# Side-chain changes in a minibinder against a RelE/ParE family toxin

The target was a type II toxin-antitoxin system RelE/ParE family toxin from Streptomyces.

Target sequence: MTATAPGYTHVFSVEARAEYQGLSPQDRALVDMAVGLLEKDPYPDKGTAPEGPDARRAFINGDLSLRYGVHRHHLVIAEINGRADRDFLFGSDR

Starting binder sequence: MSREEVKAELEDIIEEAFAGPLAIFASLIKRYRKRGDEEGIKEAIKSFRKQFRKAVKLFLKQYGLEVSEEDLEEIIDESIEKAANQ

Here is the predicted structure of the unmutated complex.
């Protein structure tokens, strides 16, 4: 059996870069964790799903997700969706 | 509520907040285990634990949640063990 291919290098699209920069520190940390893992294996059995023929979605938490794809040896992060607007996930607002 | 009940509830909150990365991590470990790559497993756990601990501390600080260092390490280790043994 051949060795697993070398890891991928991620690249943010212009839109994804802007979205990333607007995230809270916690949400950026979540995205960083997911991206780092996807660089090792872009096609995990759990936590991601196909989204059309050339893209996939990684589910980060309740509403936060990434749209990404592989091009050559790059993991292209195309969109970061869901939680960029407001972070009310698990805080108790009474 | 007892300290154990508070810790268990916090554990649930953290696992839900980090569900995505934990699921992806579990898949990676399963793949390494299938191919017998024990060194890869050890390195992946060590690397993920470092990132996870840092991210959990940020999460707790952001939401004003306090936990002893001892309980924090237990929560982190339990979460990783659960994910790695899926």
């Amino acid at each position: 059996m051949t060795a697993t291919a070398p890891g991928y290098t991620h690249v943010f699209s212009v839109e994804a870069r802007a979205e990333y920069q607007g995230l809270s520190p916690q949400d950026r940390a979540l995205v960083d964790m997911a991206v780092g893992l996807l660089e090792k294996d872009p096609y995990p059995d759990k936590g991601t799903a196909p989204e059309g023929p050339d893209a996939r979605r990684a589910f980060i938490n309740g509403d936060l997700s990434l749209r990404y794809g592989v091009h050559r040896h790059h993991l292209v992060i195309a969109e970061i969706n869901g939680r960029a607007d407001r972070d009310f996930l698990f805080g108790s607002d009474r | 509520m007892s300290r154990e009940e508070v810790k268990a509830e916090l554990e649930d909150i953290i696992e839900e907040a980090f569900a995505g990365p934990l699921a992806i991590f579990a898949s990676l470990i399963k793949r390494y285990r299938k191919r017998g790559d024990e060194e890869g497993i050890k390195e992946a756990i060590k690397s993920f634990r470092k990132q996870f601990r840092k991210a959990v501390k940020l999460f707790l600080k952001q939401y004003g949640l306090e936990v002893s260092e001892e309980d924090l390490e237990e929560i982190i280790d339990e979460s990783i063990e659960k994910a790695a043994n899926q």

All structures and binding effects described here were predicted by computation, and none was measured.

## 1. Position 43

Glutamate 43, in the binder's second helix and without steady target contact, was changed to lysine. Predicted binding was about unchanged relative to the starting design, which remained the running best. Lys43 also made no lasting contact, which probably explained why reversing the charge mattered little.

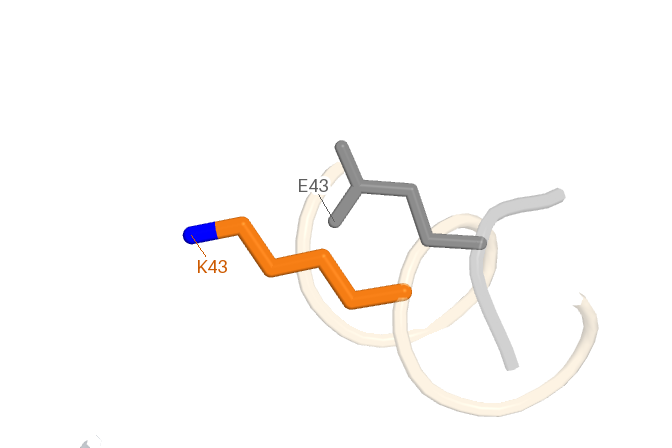
Glutamate 43 to lysine, with the old side chain gray and the new orange; target residues, blue elsewhere, are too distant to appear. Each close-up shows one of several predicted models, with close polar atoms joined by dashes; the text follows the consensus of the predictions, so the two can differ.

## 2. Positions 19 and 21

In the first helix, alanine 19 was changed to isoleucine and proline 21 to methionine. Ala19 had grazed target Ile60, while Pro21 had rested against target Met33 and Ile60. The modelled association was weaker than in the running best.

Ile19 made no steady contact, and Met21 reached target Leu30, Met33, Ala34 and Leu37. However, the backbone hydrogen bond between binder Gly20 and target Ile60 disappeared, as did the packing of binder Phe18 and Phe59 against target Met33 and Gln26, respectively. The added bulk may have unseated the helix.

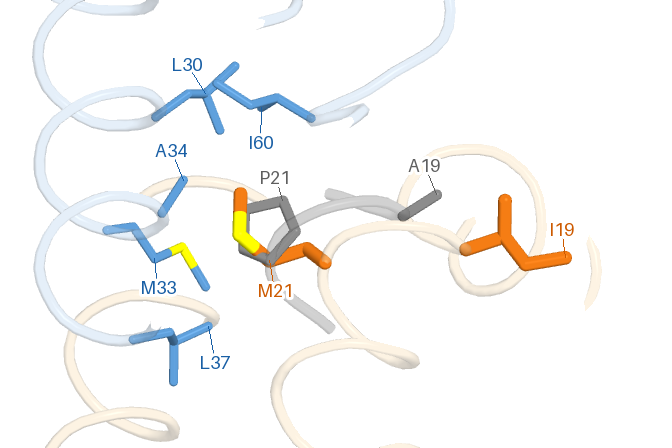
Alanine 19 to isoleucine and proline 21 to methionine, near target Leu30, Met33, Ala34, Leu37 and Ile60.

## 3. Position 28

Leucine 28, which lay against target Lys40 from the first helix, was changed to methionine. Computed binding went down. Met28 kept that contact and added target Leu37, so the contacts alone did not explain the decline.

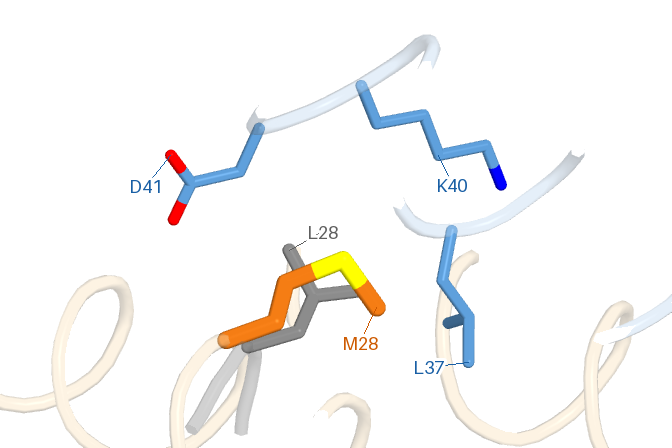
Leucine 28 to methionine, beside target Leu37, Lys40 and Asp41.

## 4. Position 28

Leucine 28, the neighbour of target Lys40, was next changed to glutamate. Predicted affinity fell. Glu28 formed a salt bridge with the lysine, but this apparently did not repay the loss of nonpolar packing or the cost of drawing a charge out of water.

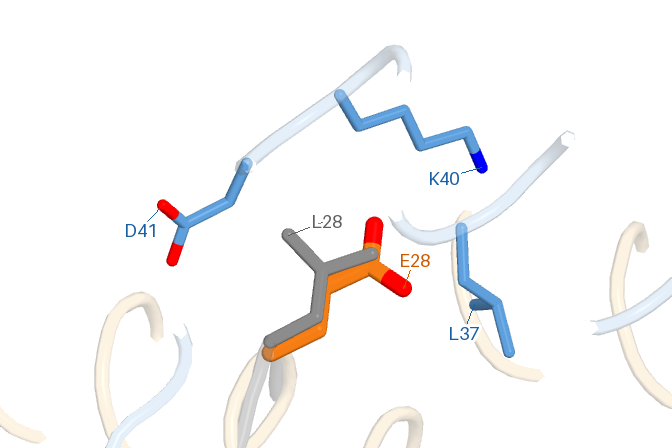
Leucine 28 to glutamate, beside target Leu37, Lys40 and Asp41.

## 5. Position 86

Glutamine 86, which brushed target Lys46 from the binder's terminal loop, was changed to valine. Relative to the running best, this design was expected to bind about the same, and it was not kept. Val86 had no steady partner, and contact shifts elsewhere brought no evident net benefit.

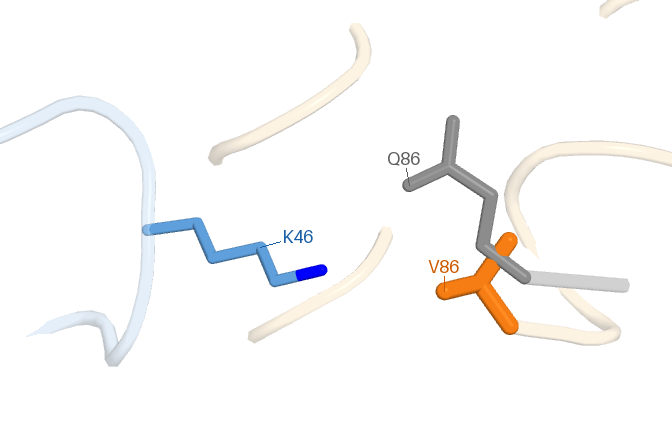
Glutamine 86 to valine, near target Lys46.

## 6. Position 20

Glycine 20 in the first helix, whose backbone hydrogen-bonded to that of target Ile60, was changed to leucine. The design showed greatly reduced predicted binding. No reliable arrangement of the complex emerged, so crowding of the close backbone approach by leucine remained only a plausible explanation.

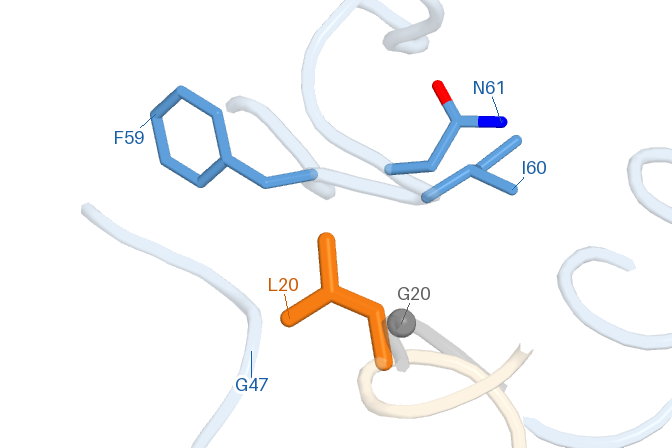
Glycine 20 to leucine, with target Gly47, Phe59, Ile60 and Asn61.

## 7. Positions 21 and 28

Proline 21 was changed to lysine and leucine 28 to phenylalanine. The proline had touched target Met33 and Ile60, and the leucine target Lys40. Binding was predicted to be much weakened relative to the running best. The binder could not be placed with confidence. A charge in a nonpolar patch, an oversized ring, or both might have been responsible.

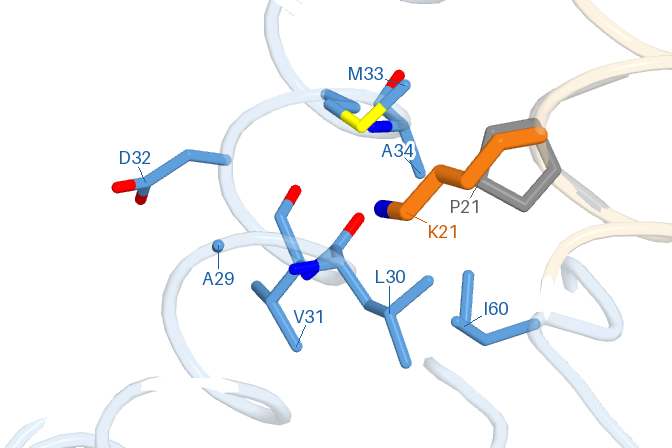
Proline 21 to lysine, laid onto the earlier design's pose, near target Leu30, Met33, Ala34 and Ile60.

## 8. Position 24

Isoleucine 24 in the first helix, which contacted target Leu37, Pro44 and Gly47, was changed to methionine. The modelled association was stronger, and this design became the running best. Met24 kept target Leu37 and exchanged the loop contacts for Ala34, Leu38 and Ala58. Its longer, unbranched side chain probably reached hydrophobic surface that isoleucine could not.

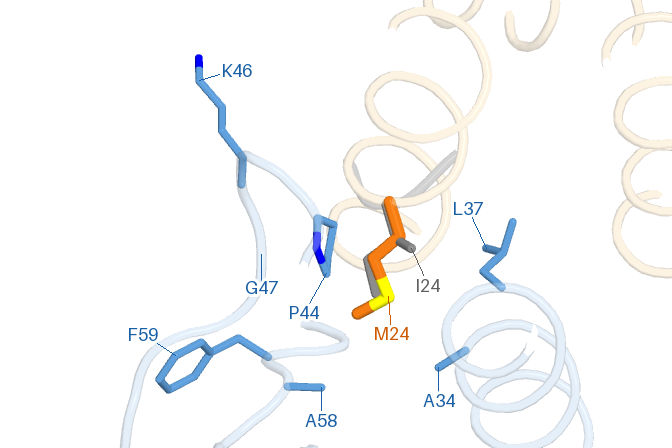
Isoleucine 24 to methionine, among target residues including Ala34, Leu37, Pro44 and Ala58.

## 9. Positions 24 and 51

Methionine 24 was changed back to isoleucine, and glutamine 51 in the second helix to serine. Met24 had nestled among target Ala34, Leu37, Leu38 and Ala58, and Gln51 against target Met33. Computed binding dropped.

Ile24 resumed its earlier contacts, and Ser51 scarcely reached target Met33. Binder Ala17 also lost a backbone hydrogen bond to target Asn61, and binder Lys30 a salt bridge to target Asp45. Reverting position 24 could alone account for a decline, leaving the serine's effect uncertain.

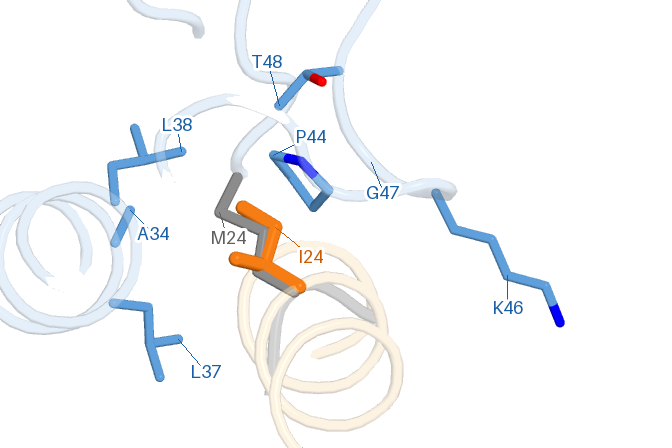
Methionine 24 to isoleucine, near target Ala34, Leu37, Leu38, Pro44 and Gly47.

## 10. Positions 11 and 47

Glutamate 11 in the first helix was changed to glutamine, and serine 47 in the second to aspartate. Neither had touched the target consistently. Predicted affinity stayed about the same, and neither change was kept. Gln11 remained unengaged, while Asp47 formed a salt bridge with target Lys40.

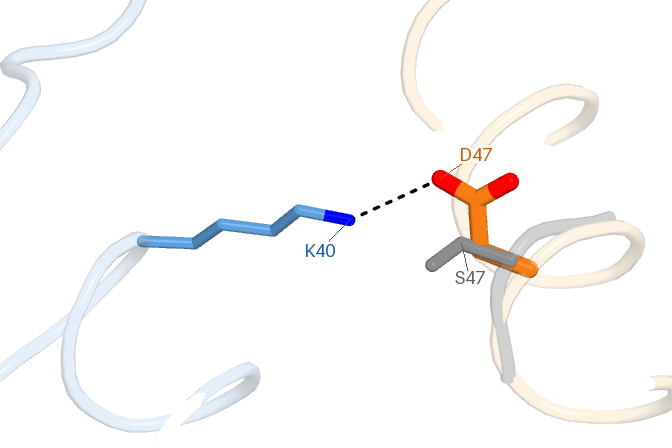
Serine 47 to aspartate, with target Lys40.

## 11. Positions 19 and 51

Alanine 19, at the edge of target Ile60, was changed to methionine, and glutamine 51, against target Met33, to valine. Relative to the running best, the design was expected to bind worse. Both new residues kept the old contacts, which therefore offered no explanation, and neither change could be singled out.

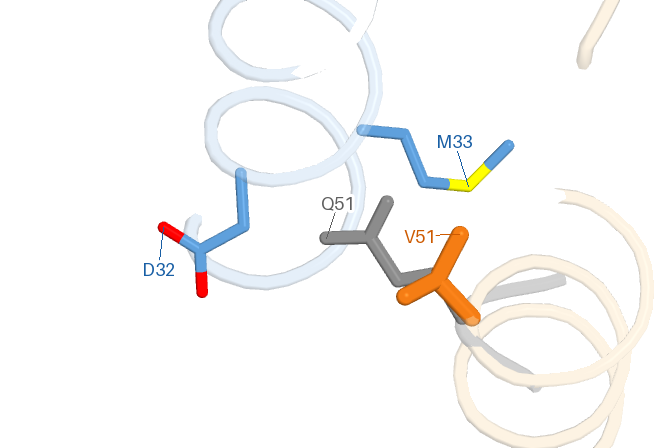
Glutamine 51 to valine, beside target Asp32 and Met33.

## 12. Position 47

Serine 47, which lacked a steady target partner, was changed to aspartate alone. The design showed essentially unchanged predicted binding and was set aside. The salt bridge to target Lys40 formed again, its attraction perhaps offset by competition from water.

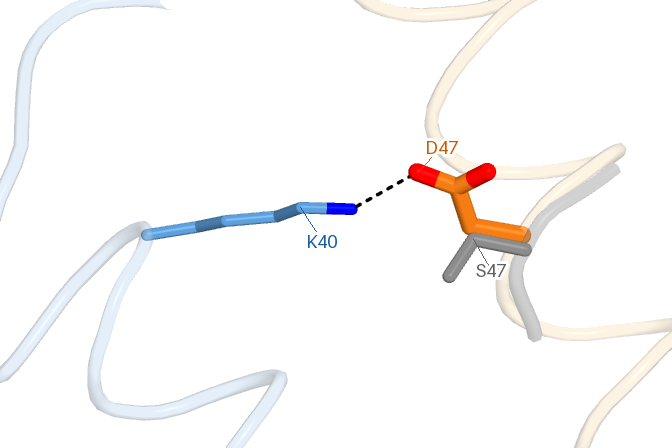
Serine 47 to aspartate, near target Lys40.

## 13. Position 21

Proline 21, seated against target Met33 and Ile60, was changed to leucine. Predicted binding weakened relative to the running best. Leu21 kept both partners and added target Leu30 and Ala34, while binder Met24 gained target Pro44. Binder Phe18, however, lost target Met33, as in the Met21 design, suggesting that larger residues here gained contacts at a neighbour's expense.

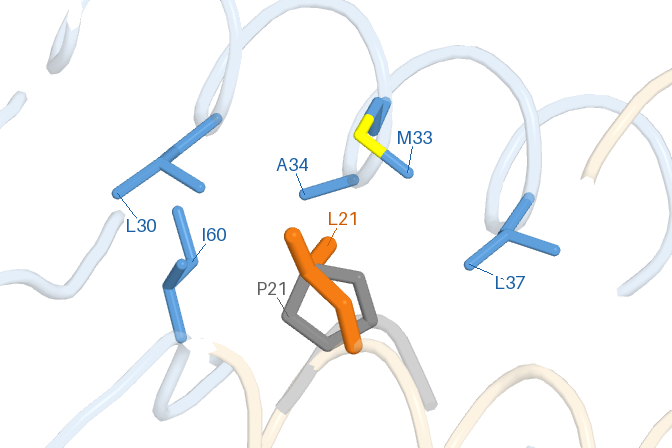
Proline 21 to leucine, among target Leu30, Met33, Ala34, Leu37 and Ile60.

## 14. Positions 11 and 21

Glutamate 11 to glutamine was combined with proline 21 to leucine. Only the proline had steady target contacts, with Met33 and Ile60. The modelled association was weaker than in the running best.

Gln11 stayed free, and Leu21 touched target Met33, Ala34 and Ile60. Binder Phe18 again lost target Met33, Met24 lost target Ala34, and Ala17 lost its hydrogen bond to target Asn61. Given the preceding design, the leucine was the likely cause.

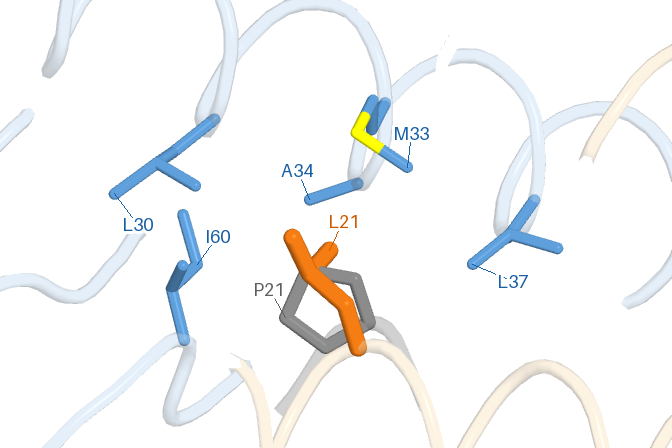
Proline 21 to leucine, with target Leu30, Met33, Ala34, Leu37 and Ile60.

## 15. Positions 58 and 62

In the second helix, leucine 58 was changed to tryptophan and glutamine 62 to serine. Leu58 had skimmed target Pro25, Gln26 and Ala29, and Gln62 had leaned on target Gln26. Computed binding went down.

Trp58 packed against target Pro25 and Gln26, whereas Ser62 hardly reached Gln26. Binder Met24 and Ala55 gained packing, but Ala17 lost its hydrogen bond to target Asn61. These mixed shifts gave no clear reason for the decline.

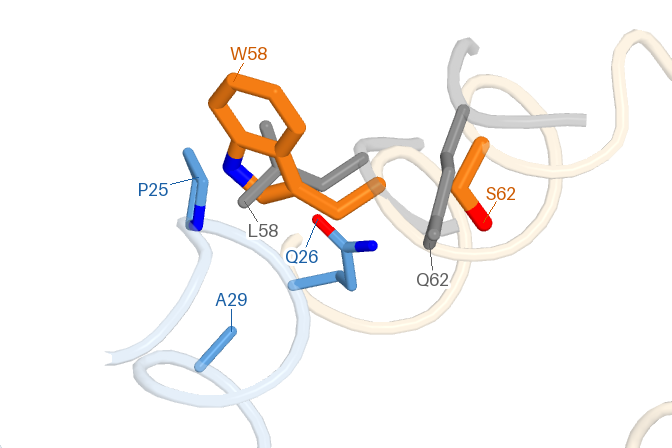
Leucine 58 to tryptophan and glutamine 62 to serine, near target Pro25, Gln26 and Ala29.

## 16. Positions 20 and 62

Glycine 20 was changed to asparagine, as was glutamine 62. Gly20 had shared a backbone hydrogen bond with target Ile60, and Gln62 had contacted target Gln26. Predicted affinity went up, and both changes joined Met24 in the running best.

Asn20 lay against target Phe59 and hydrogen-bonded to its backbone, while Asn62 had no steady contact. Binder Ser27 gained target Asp45, Met24 traded target Ala34 and Ala58 for Pro44, and Ala17 lost its bond to target Asn61. Unlike leucine, asparagine could offer a polar partner to the nearby target backbone. That plausibly explained the gain, although neither change was tested alone.

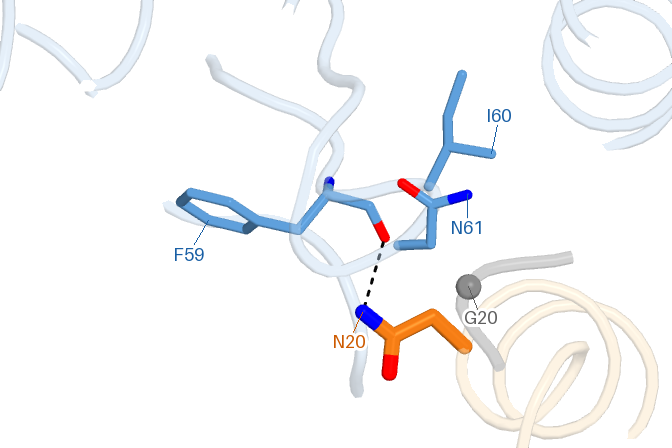
Glycine 20 to asparagine, beside target Phe59, Ile60 and Asn61.

## 17. Positions 51 and 55

In the second helix, glutamine 51 and alanine 55 were each changed to isoleucine. Gln51 had contacted target Met33 and hydrogen-bonded to the backbone of Asp32, while Ala55 had lightly touched target Ala29 and Met33. Relative to the running best, the design was expected to bind far worse.

Both isoleucines met target Met33, and Ile55 also Ala29, but the hydrogen bond vanished. Binder Phe52 lost target Met33, although binder Met24 and Phe59 gained packing. The missing polar bond or crowding by two branched side chains may have outweighed those gains.

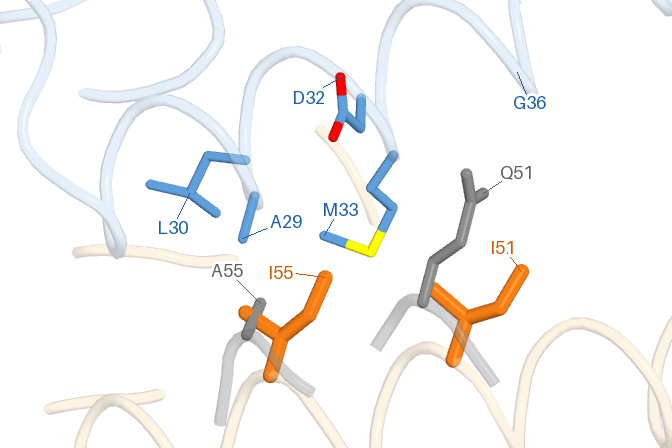
Glutamine 51 and alanine 55 to isoleucine, near target Ala29, Leu30, Asp32, Met33 and Gly36.

## The final design and the target's preferences

Design 16 was the best overall, carrying isoleucine 24 to methionine, glycine 20 to asparagine and glutamine 62 to asparagine. It was predicted to bind far better than the starting design, with a confidently modelled interface.

Final binder sequence: MSREEVKAELEDIIEEAFANPLAMFASLIKRYRKRGDEEGIKEAIKSFRKQFRKAVKLFLKNYGLEVSEEDLEEIIDESIEKAANQ

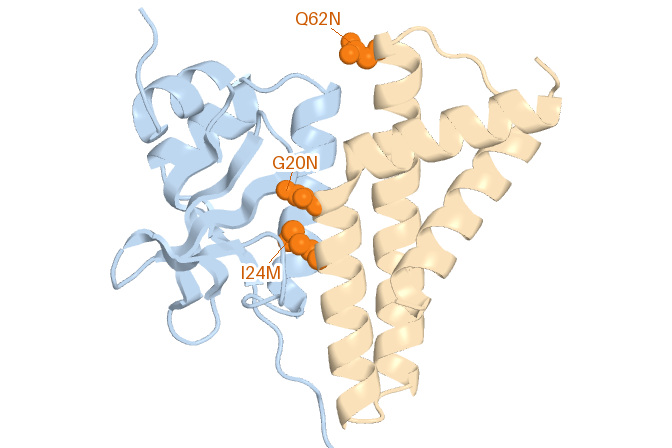
The final complex, with the target pale blue, the binder pale orange and side chains that differ from the start as orange spheres.

The predictions favored a hydrophobic face over target Leu30, Met33, Leu37 and Leu38, supplied by binder Phe18, Pro21, Met24, Phe25, Phe48 and Phe52. Flexible methionine at 24 was the only gain isolated to one change, and every design replacing compact Pro21 fared worse. The phenylalanines were never varied.

Around this core, the predictions favored leucine at 28 against target Lys40. They also favored amides able to hydrogen-bond to the target backbone, Asn20 at Phe59 and Gln51 at Asp32, though that evidence came from paired changes. Binder Ser27 and Arg31, also unvaried, made polar contacts with the target loop from Asp41 to Asp45, and binder Leu58 covered target Pro25 and Gln26.

The predictions argued against leucine at 20, larger residues at 21, methionine or glutamate at 28, paired isoleucines at 51 and 55, and tryptophan at 58 with serine at 62. Changes at 11, 43, 47 and 86 made little apparent difference. Extra packing or a new salt bridge was not in itself enough to improve predicted binding.